User: What surface does this minibinder cover on its target, a DinB family protein from Actinomycetota?

Target: MTISLELSLRHLAWSNQKFFALFKDMPDEVFGLRAAEGEWPVGKVLTHFAGSGEWYRYCLGGGRWSDLKPITSGSIALEYLPIMASLDGSLLENLSLPDEKLEIQGEDGIIHATRSLILSQAVMHSAEHKGQIAAIMKQHGLHLDLDALDVWSFVSQDKS

Starting binder: MSPAERYAEFIRHAIRQYARYNGVDISDDEIAALARSPDFLRAFRDFLRREYGGFPSDMVSALREFLERYFGQ

Computed backbone of the complex, before any changes:
């Protein structure tokens, strides 16, 4: 019996649904908040978050690309729930496949990466951007409860 | 679909996405031609080498940044 990425990927799928839903009732101006002039606002980081997930799906052999409307409102943020469900579901499907080195076509030739490397990057990238958004919002007096979205919260959700 | 064809689809998608939401007037045929253009692809490769050492950890962000410069936005 060995440790796997299953817990992390199941948490990723769960937390992404919760995270995007947090923006449902936020005023449109929240999506324009930024850490500093010239840096990406919250809405652009959210849109990028989904786009990077599609890139990780590409690296794993997928080819689906969504129409990613810039997130400028809570209603647009909610449109991302099915997009993220599809992305995170495709990552989970890789758990049943061998952890082999894949060949990824890039602009400057072929690169090689294992499934576990790509899946680990997807998990880490998600956590990085959730933290980035929470920090921007805190700088502007708004609290996102990321502790409610952590792995401890995920594993305890069925006990209530 | 071959790896090269899958990559070309990514490039076409990124151009279409950018054009749609940034007011660039470009047709699907023109997008396909641009995504195959040796000059365009070379410019992107040179950009990647200059800014990211050749392969960024976040290709979507890198390509968007390149398109902003390419279309003068």
């Amino acid at each position: 019996m060995t440790i796997s990425l299953e817990l992390s990927l199941r948490h990723l799928a769960w937390s992404n649904q919760k995270f995007f839903a947090l923006f449902k009732d936020m005023p449109d101006e929240v999506f324009g908040l930024r850490a500093a002039e010239g840096e990406w606002p919250v809405g652009k980081v959210l849109t990028h978050f989904a786009g990077s997930g599609e890139w990780y799906r590409y690296c794993l052999g997928g080819g689906r690309w969504s129409d990613l409307k810039p997130i400028t409102s809570g209603s647009i943020a909610l449109e991302y729930l099915p997009i993220m469900a599809s992305l995170d579901g495709s990552l989970l499907e890789n758990l049943s496949l061998p952890d082999e080195k894949l060949e990824i076509q890039g602009e400057d030739g072929i690169i090689h990466a294992t499934r576990s490397l790509i899946l680990s990057q997807a998990v880490m990238h998600s956590a990085e951007h959730k933290g980035q958004i929470a920090a921007i919002m805190k700088q502007h007096g708004l609290h996102l409860d990321l502790d409610a979205l952590d792995v401890w919260s995920f594993v305890s959700q069925d006990k209530s | 679909m071959s790896p090269a064809e899958r990559y070309a689809e990514f490039i076409r998608h990124a151009i279409r996405q950018y054009a749609r939401y940034n007011g660039v007037d470009i047709s699907d045929d023109e997008i396909a031609a641009l995504a195959r253009s040796p000059d365009f692809l070379r410019a992107f490769r040179d950009f990647l080498r200059r800014e990211y050492g050749g392969f960024p950890s976040d290709m979507v962000s890198a390509l968007r940044e390149f398109l902003e410069r390419y279309f003068g936005q």

Advisor: It covers a helical face around the target's His48 and Trp55, the loop from Trp65 to Pro70, and the turn carrying Glu107 and Asp108. All structures and outcomes here are computed predictions, not laboratory measurements.

User: What does P3L/S57D do?

Advisor: Binder Pro3 grazes target Tyr58 and Gln105, while Ser57 brushes target Tyr56. Predicted binding is essentially unchanged, so the starting binder remains the parent sequence. Leu3 rests against target Glu103 and the Asp57 backbone hydrogen-bonds to Tyr56, without evident benefit.

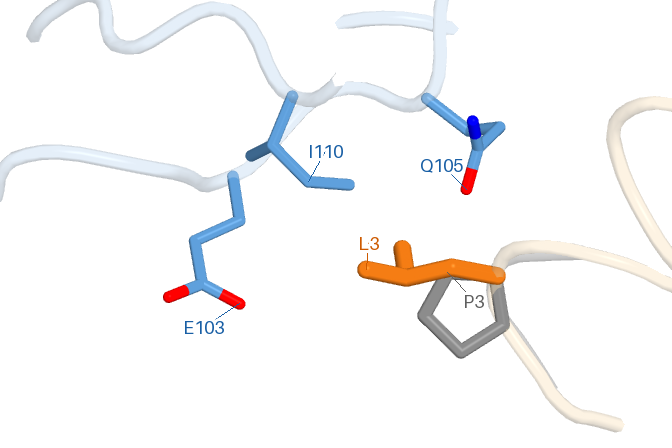
P3L is shown with the old side chain gray, the new one orange, and target Glu103, Gln105 and Ile110 blue. In every panel, a dashed line is a polar contact in that particular model; the discussion ignores those that don't recur across predictions.

User: And P3L/R12E?

Advisor: Pro3 again starts with only glancing contacts, and binder Arg12 has no lasting partner. The variant scores level with the parent sequence, which stays. Leu3 reaches target Glu103 and Ile110, Glu12 stays clear, and hydrogen bonds shift along the binder's first helix.

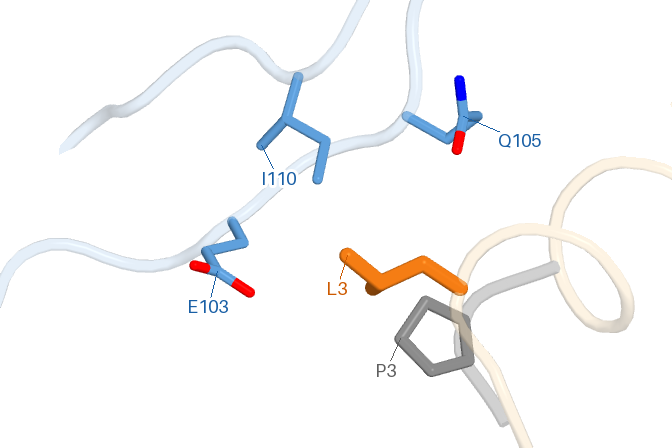
P3L appears beside target Glu103, Gln105 and Ile110.

User: What about L48K?

Advisor: Leu48, in the binder's third helix, just skims target Glu107. Computed binding goes up sharply, and this becomes the parent sequence. Lys48 lies against Glu107 and forms a salt bridge, while binder Tyr7 gives up hydrogen bonding there and binder Tyr52 meets target Trp40. A positive charge probably suits this acidic turn much better than a hydrocarbon does.

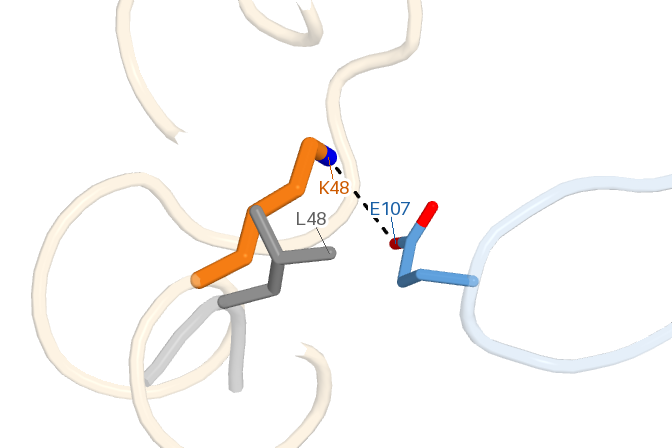
L48K is shown near target Glu107, with the old binder laid onto the new pose.

User: How does M59N fare?

Advisor: Met59, in the binder's fourth helix, lies against target Trp55 and Glu107. The modelled interaction is about as strong as before, and methionine stays. Asn59 keeps only the Trp55 contact, suggesting that a long hydrophobic side chain is not essential here.

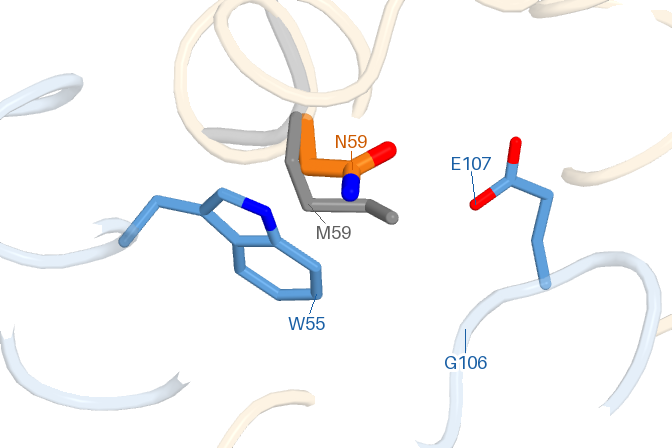
M59N is drawn with target Trp55, Gly106 and Glu107.

User: What happens with Y7F/Y21L?

Advisor: In the binder's first helix, Tyr7 touches target Gln105 and Gly106, while Tyr21 hydrogen-bonds to target Asp67 and touches Lys69. Computed binding holds roughly steady, so neither change is kept. Phe7 adds contact with target Trp55 and Glu107, whereas Leu21 retains only Lys69. Gains and losses may cancel.

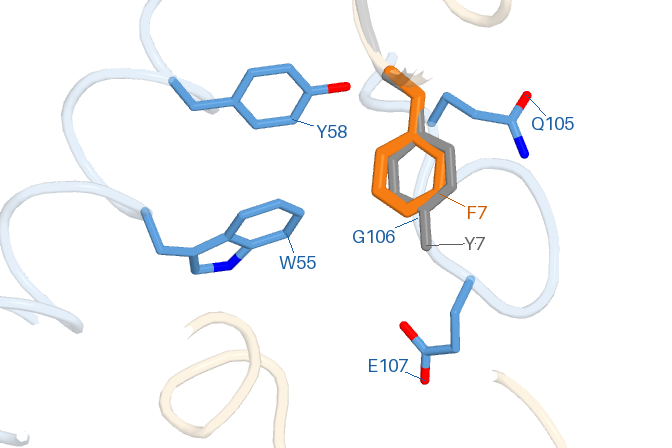
Y7F sits among target Trp55, Tyr58, Gln105, Gly106 and Glu107.

User: And P3L/N22H?

Advisor: Binder Pro3 lightly brushes the target around Glu103 and Ile110, and binder Asn22 makes no persistent contact. Predicted binding is improved, and both changes enter the parent sequence. Leu3 settles against Glu103, while His22 finds no stable partner. The contacts do not explain the gain, since earlier pairings containing P3L made no difference.

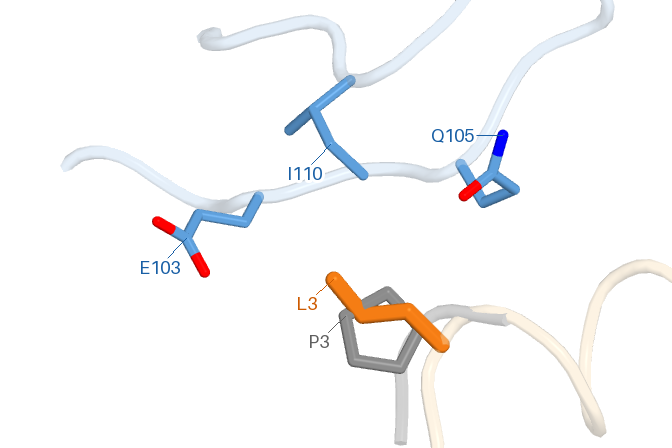
P3L is pictured with target Glu103, Gln105 and Ile110.

User: What does L3T/S61I do?

Advisor: Leu3 touches target Glu103. Ser61, in the binder's fourth helix, touches target Trp40 and hydrogen-bonds to target His48. The variant scores below the parent sequence and is dropped. Thr3 still meets Glu103, and Ile61 contacts target Trp40, Lys44 and His48, but its side chain cannot hydrogen-bond. The missing hydroxyl is a plausible cause, though neither change is isolated.

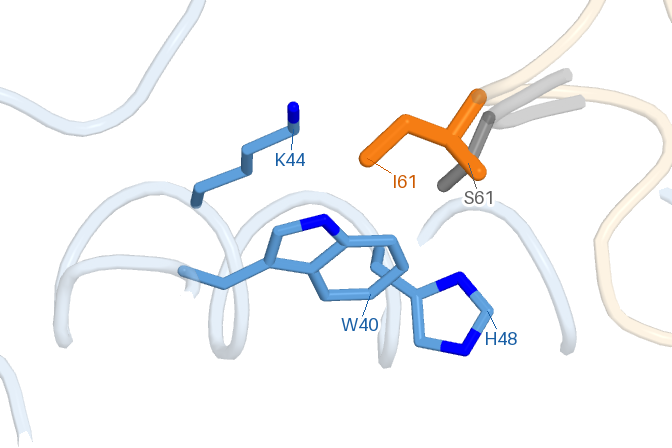
S61I is shown with target Trp40, Lys44 and His48.

User: How about H13F?

Advisor: His13, in the binder's first helix, leans on target Trp65 and hydrogen-bonds to the backbone of target Ser66. The modelled interaction gets weaker, so histidine stays. Phe13 touches both residues but loses the hydrogen bond, which suggests that the ring's polar nitrogen matters.

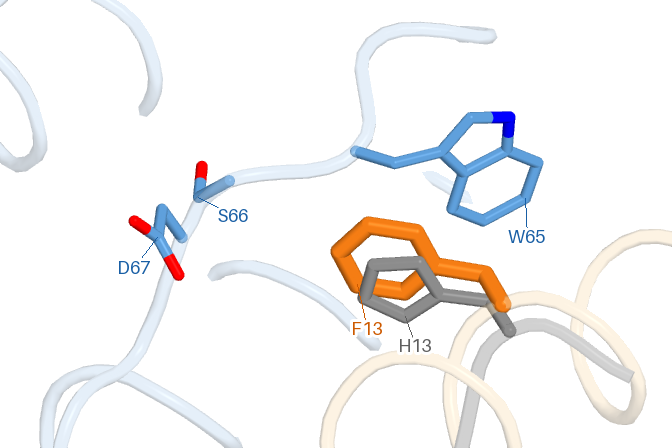
H13F appears alongside target Trp65, Ser66 and Asp67.

User: And S57D/S61T?

Advisor: Binder Ser57 hydrogen-bonds to target Tyr56 and Gln121 and, through its backbone, to Ser52. Binder Ser61 meets target Trp40 and His48. Computed binding goes up, and the pair is carried forward. Asp57 preserves those bonds and adds packing against target Gln121 and His125, while Thr61 keeps the His48 hydrogen bond. A snugger polar fit may be responsible, but the credit cannot be divided.

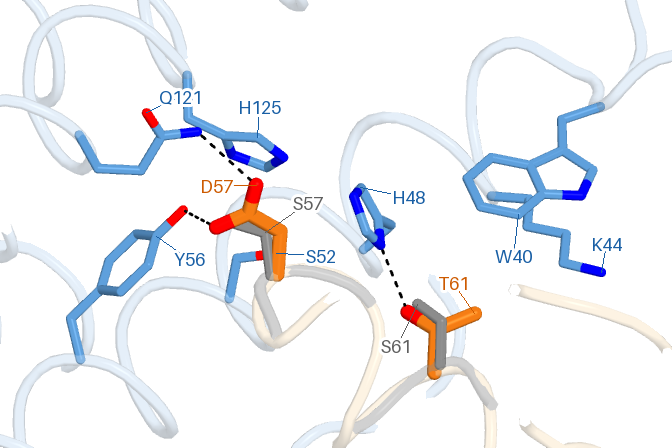
S57D/S61T is drawn with target Trp40, His48, Ser52, Tyr56, Gln121 and His125.

User: What about K48L/T61S?

Advisor: Binder Lys48 pairs with target Glu107, and Thr61 contacts target Trp40 and His48. Predicted binding is greatly reduced, and the parent sequence stands. Leu48 touches Glu107 without a salt bridge, and Ser61 bonds to His48 but leaves Trp40. Binder Asp57 also loses some hydrogen bonding. Given the effect of L48K alone, the lost charge is probably the main cause.

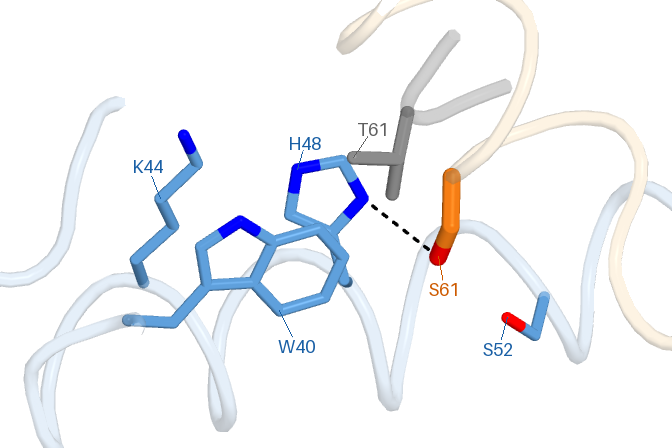
T61S is seen with target Trp40, Lys44, His48 and Ser52.

User: How does R45L/M59L fare?

Advisor: Arg45, in the binder's third helix, lies along target Glu107 and Asp108, while Met59 touches target Trp55, Gly106 and Glu107. This variant scores far below the parent sequence and is discarded. The leucines keep most of that packing, though binder His13 loses its bond to target Ser66, and binder Arg20 its salt bridge to target Asp67. Removing a positive charge beside the acidic turn may be costly, but branching at position 59 could also contribute.

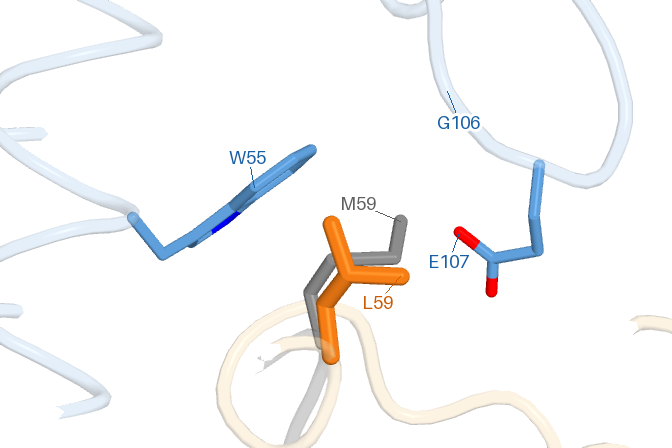
M59L is shown beside target Trp55, Gly106 and Glu107.

User: What does D57A do?

Advisor: Binder Asp57 nestles among target Tyr56, Gln121 and His125, hydrogen-bonding to Tyr56 and Gln121. The change is expected to hurt and is not kept. Ala57 retains only the backbone bond to target Ser52, so this patch seems to reward a side chain that can reach its polar groups.

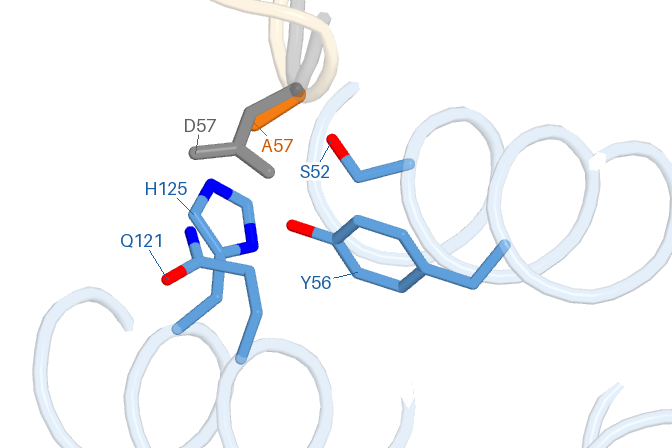
D57A appears with target Ser52, Tyr56, Gln121 and His125.

User: And L3P/K48L?

Advisor: Binder Leu3 rests on target Glu103, and Lys48 forms the salt bridge with target Glu107. Computed binding goes down steeply, leaving the parent sequence in place. Pro3 hardly reaches the target, and Leu48 cannot pair with the charge. Both variants containing K48L fall heavily, which points to the lysine, although Pro3 may add to the loss.

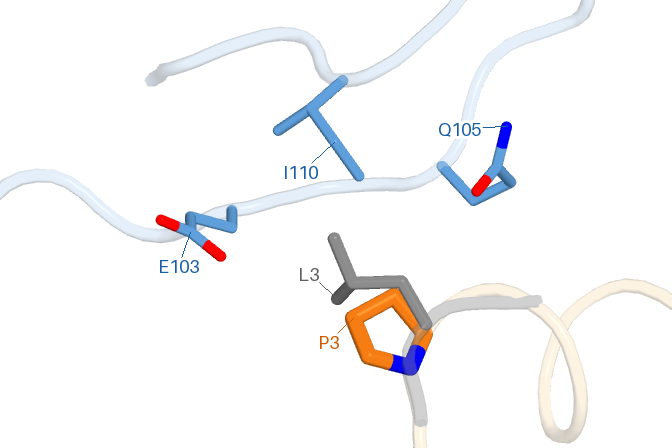
L3P is drawn near target Glu103, Gln105 and Ile110.

User: What happens with F44Y/R45P?

Advisor: Binder Phe44 and Arg45 both touch target Glu107, and Arg45 also reaches Asp108. The modelled interaction gets much weaker, so both changes are dropped. Tyr44 and Pro45 still meet Glu107, but Pro45 misses Asp108, and binder Met59 loses contact with the turn. Proline removes a charge and may distort the third helix, though a cost from Tyr44 cannot be excluded.

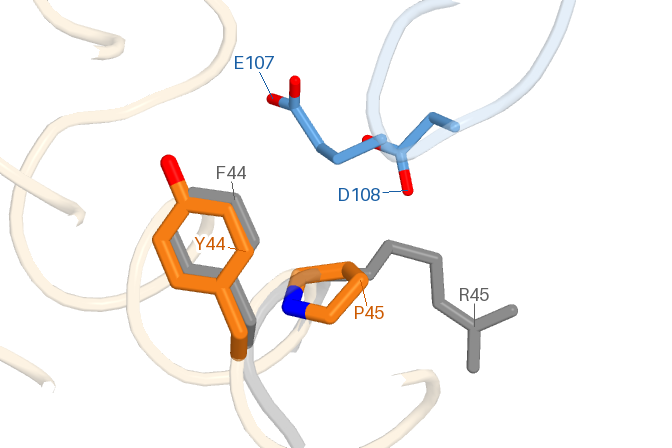
F44Y/R45P is pictured with target Glu107 and Asp108.

User: How about R6S/R64N?

Advisor: Arg6, in the binder's first helix, hydrogen-bonds to the target backbone at Tyr58 and Gly62. Arg64, in its fourth, does so at Leu68. Predicted binding is reduced, and the arginines stay. Ser6 only grazes Tyr58, and Asn64 has no lasting contact. These side chains are probably too short to reach the backbone, though their separate effects are unknown.

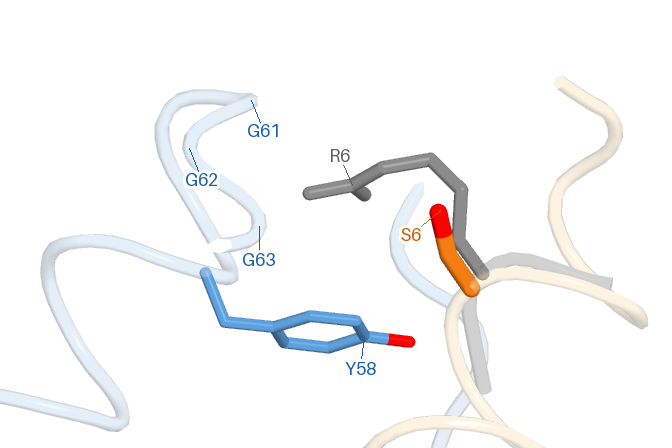
R6S is shown with target Tyr58, Gly61, Gly62 and Gly63.

User: And L3M/D57E?

Advisor: Binder Leu3 touches target Glu103, while Asp57 engages target Ser52, Tyr56, Gln121 and His125. The variant scores below the parent sequence and is set aside. Met3 adds contact with target Ile110, and Glu57 keeps its bond to Gln121 but loses the one to Tyr56. Glutamate may be too long for this spot, although Met3 could share the blame.

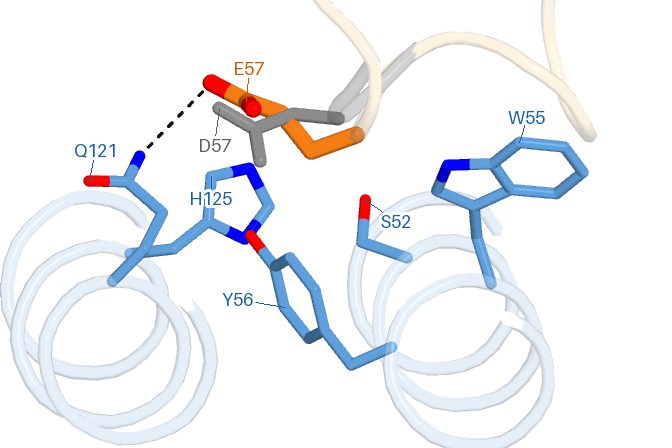
D57E sits beside target Ser52, Trp55, Tyr56, Gln121 and His125.

User: Which design comes out best overall?

Advisor: The one carrying P3L/N22H/L48K/S57D/S61T. It scores far above the starting binder, and its interface is predicted with confidence.

Final binder: MSLAERYAEFIRHAIRQYARYHGVDISDDEIAALARSPDFLRAFRDFKRREYGGFPDDMVTALREFLERYFGQ

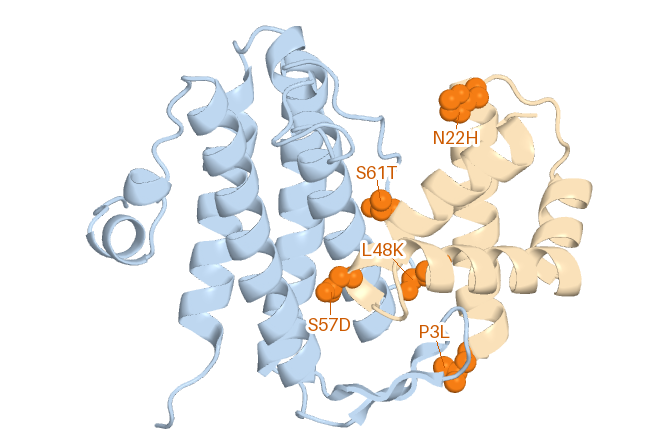
The whole complex shows the target in pale blue, the binder in pale orange, and side chains that differ from the start as orange spheres.

User: What does this target want from a binder?

Advisor: The predictions most clearly favor positive charge facing the target's Glu107 and Asp108. Binder Lys48 has the strongest evidence, with Arg45 and Arg49 alongside it.

They also favor compact polar side chains on the fourth helix: Asp57 against target Tyr56, Gln121 and His125, and a hydroxyl at position 61 for target His48. Binder His13, and probably Arg6 and Arg64, contribute by hydrogen-bonding to the target backbone. Binder Phe10 covers target Trp55 and Trp65, though no variant tests it. Leu3 and His22 help as a pair for unclear reasons, while positions 7, 21 and 59 tolerate some substitution.

The predictions argue against leucine at binder position 48, phenylalanine at 13 and alanine at 57. Less certainly, because the changes came in pairs, they disfavor leucine or proline at 45, glutamate at 57, isoleucine at 61, and short side chains at 6 and 64. On this surface, hydrophobic packing seldom makes up for a lost charge pair or a well-placed hydrogen bond.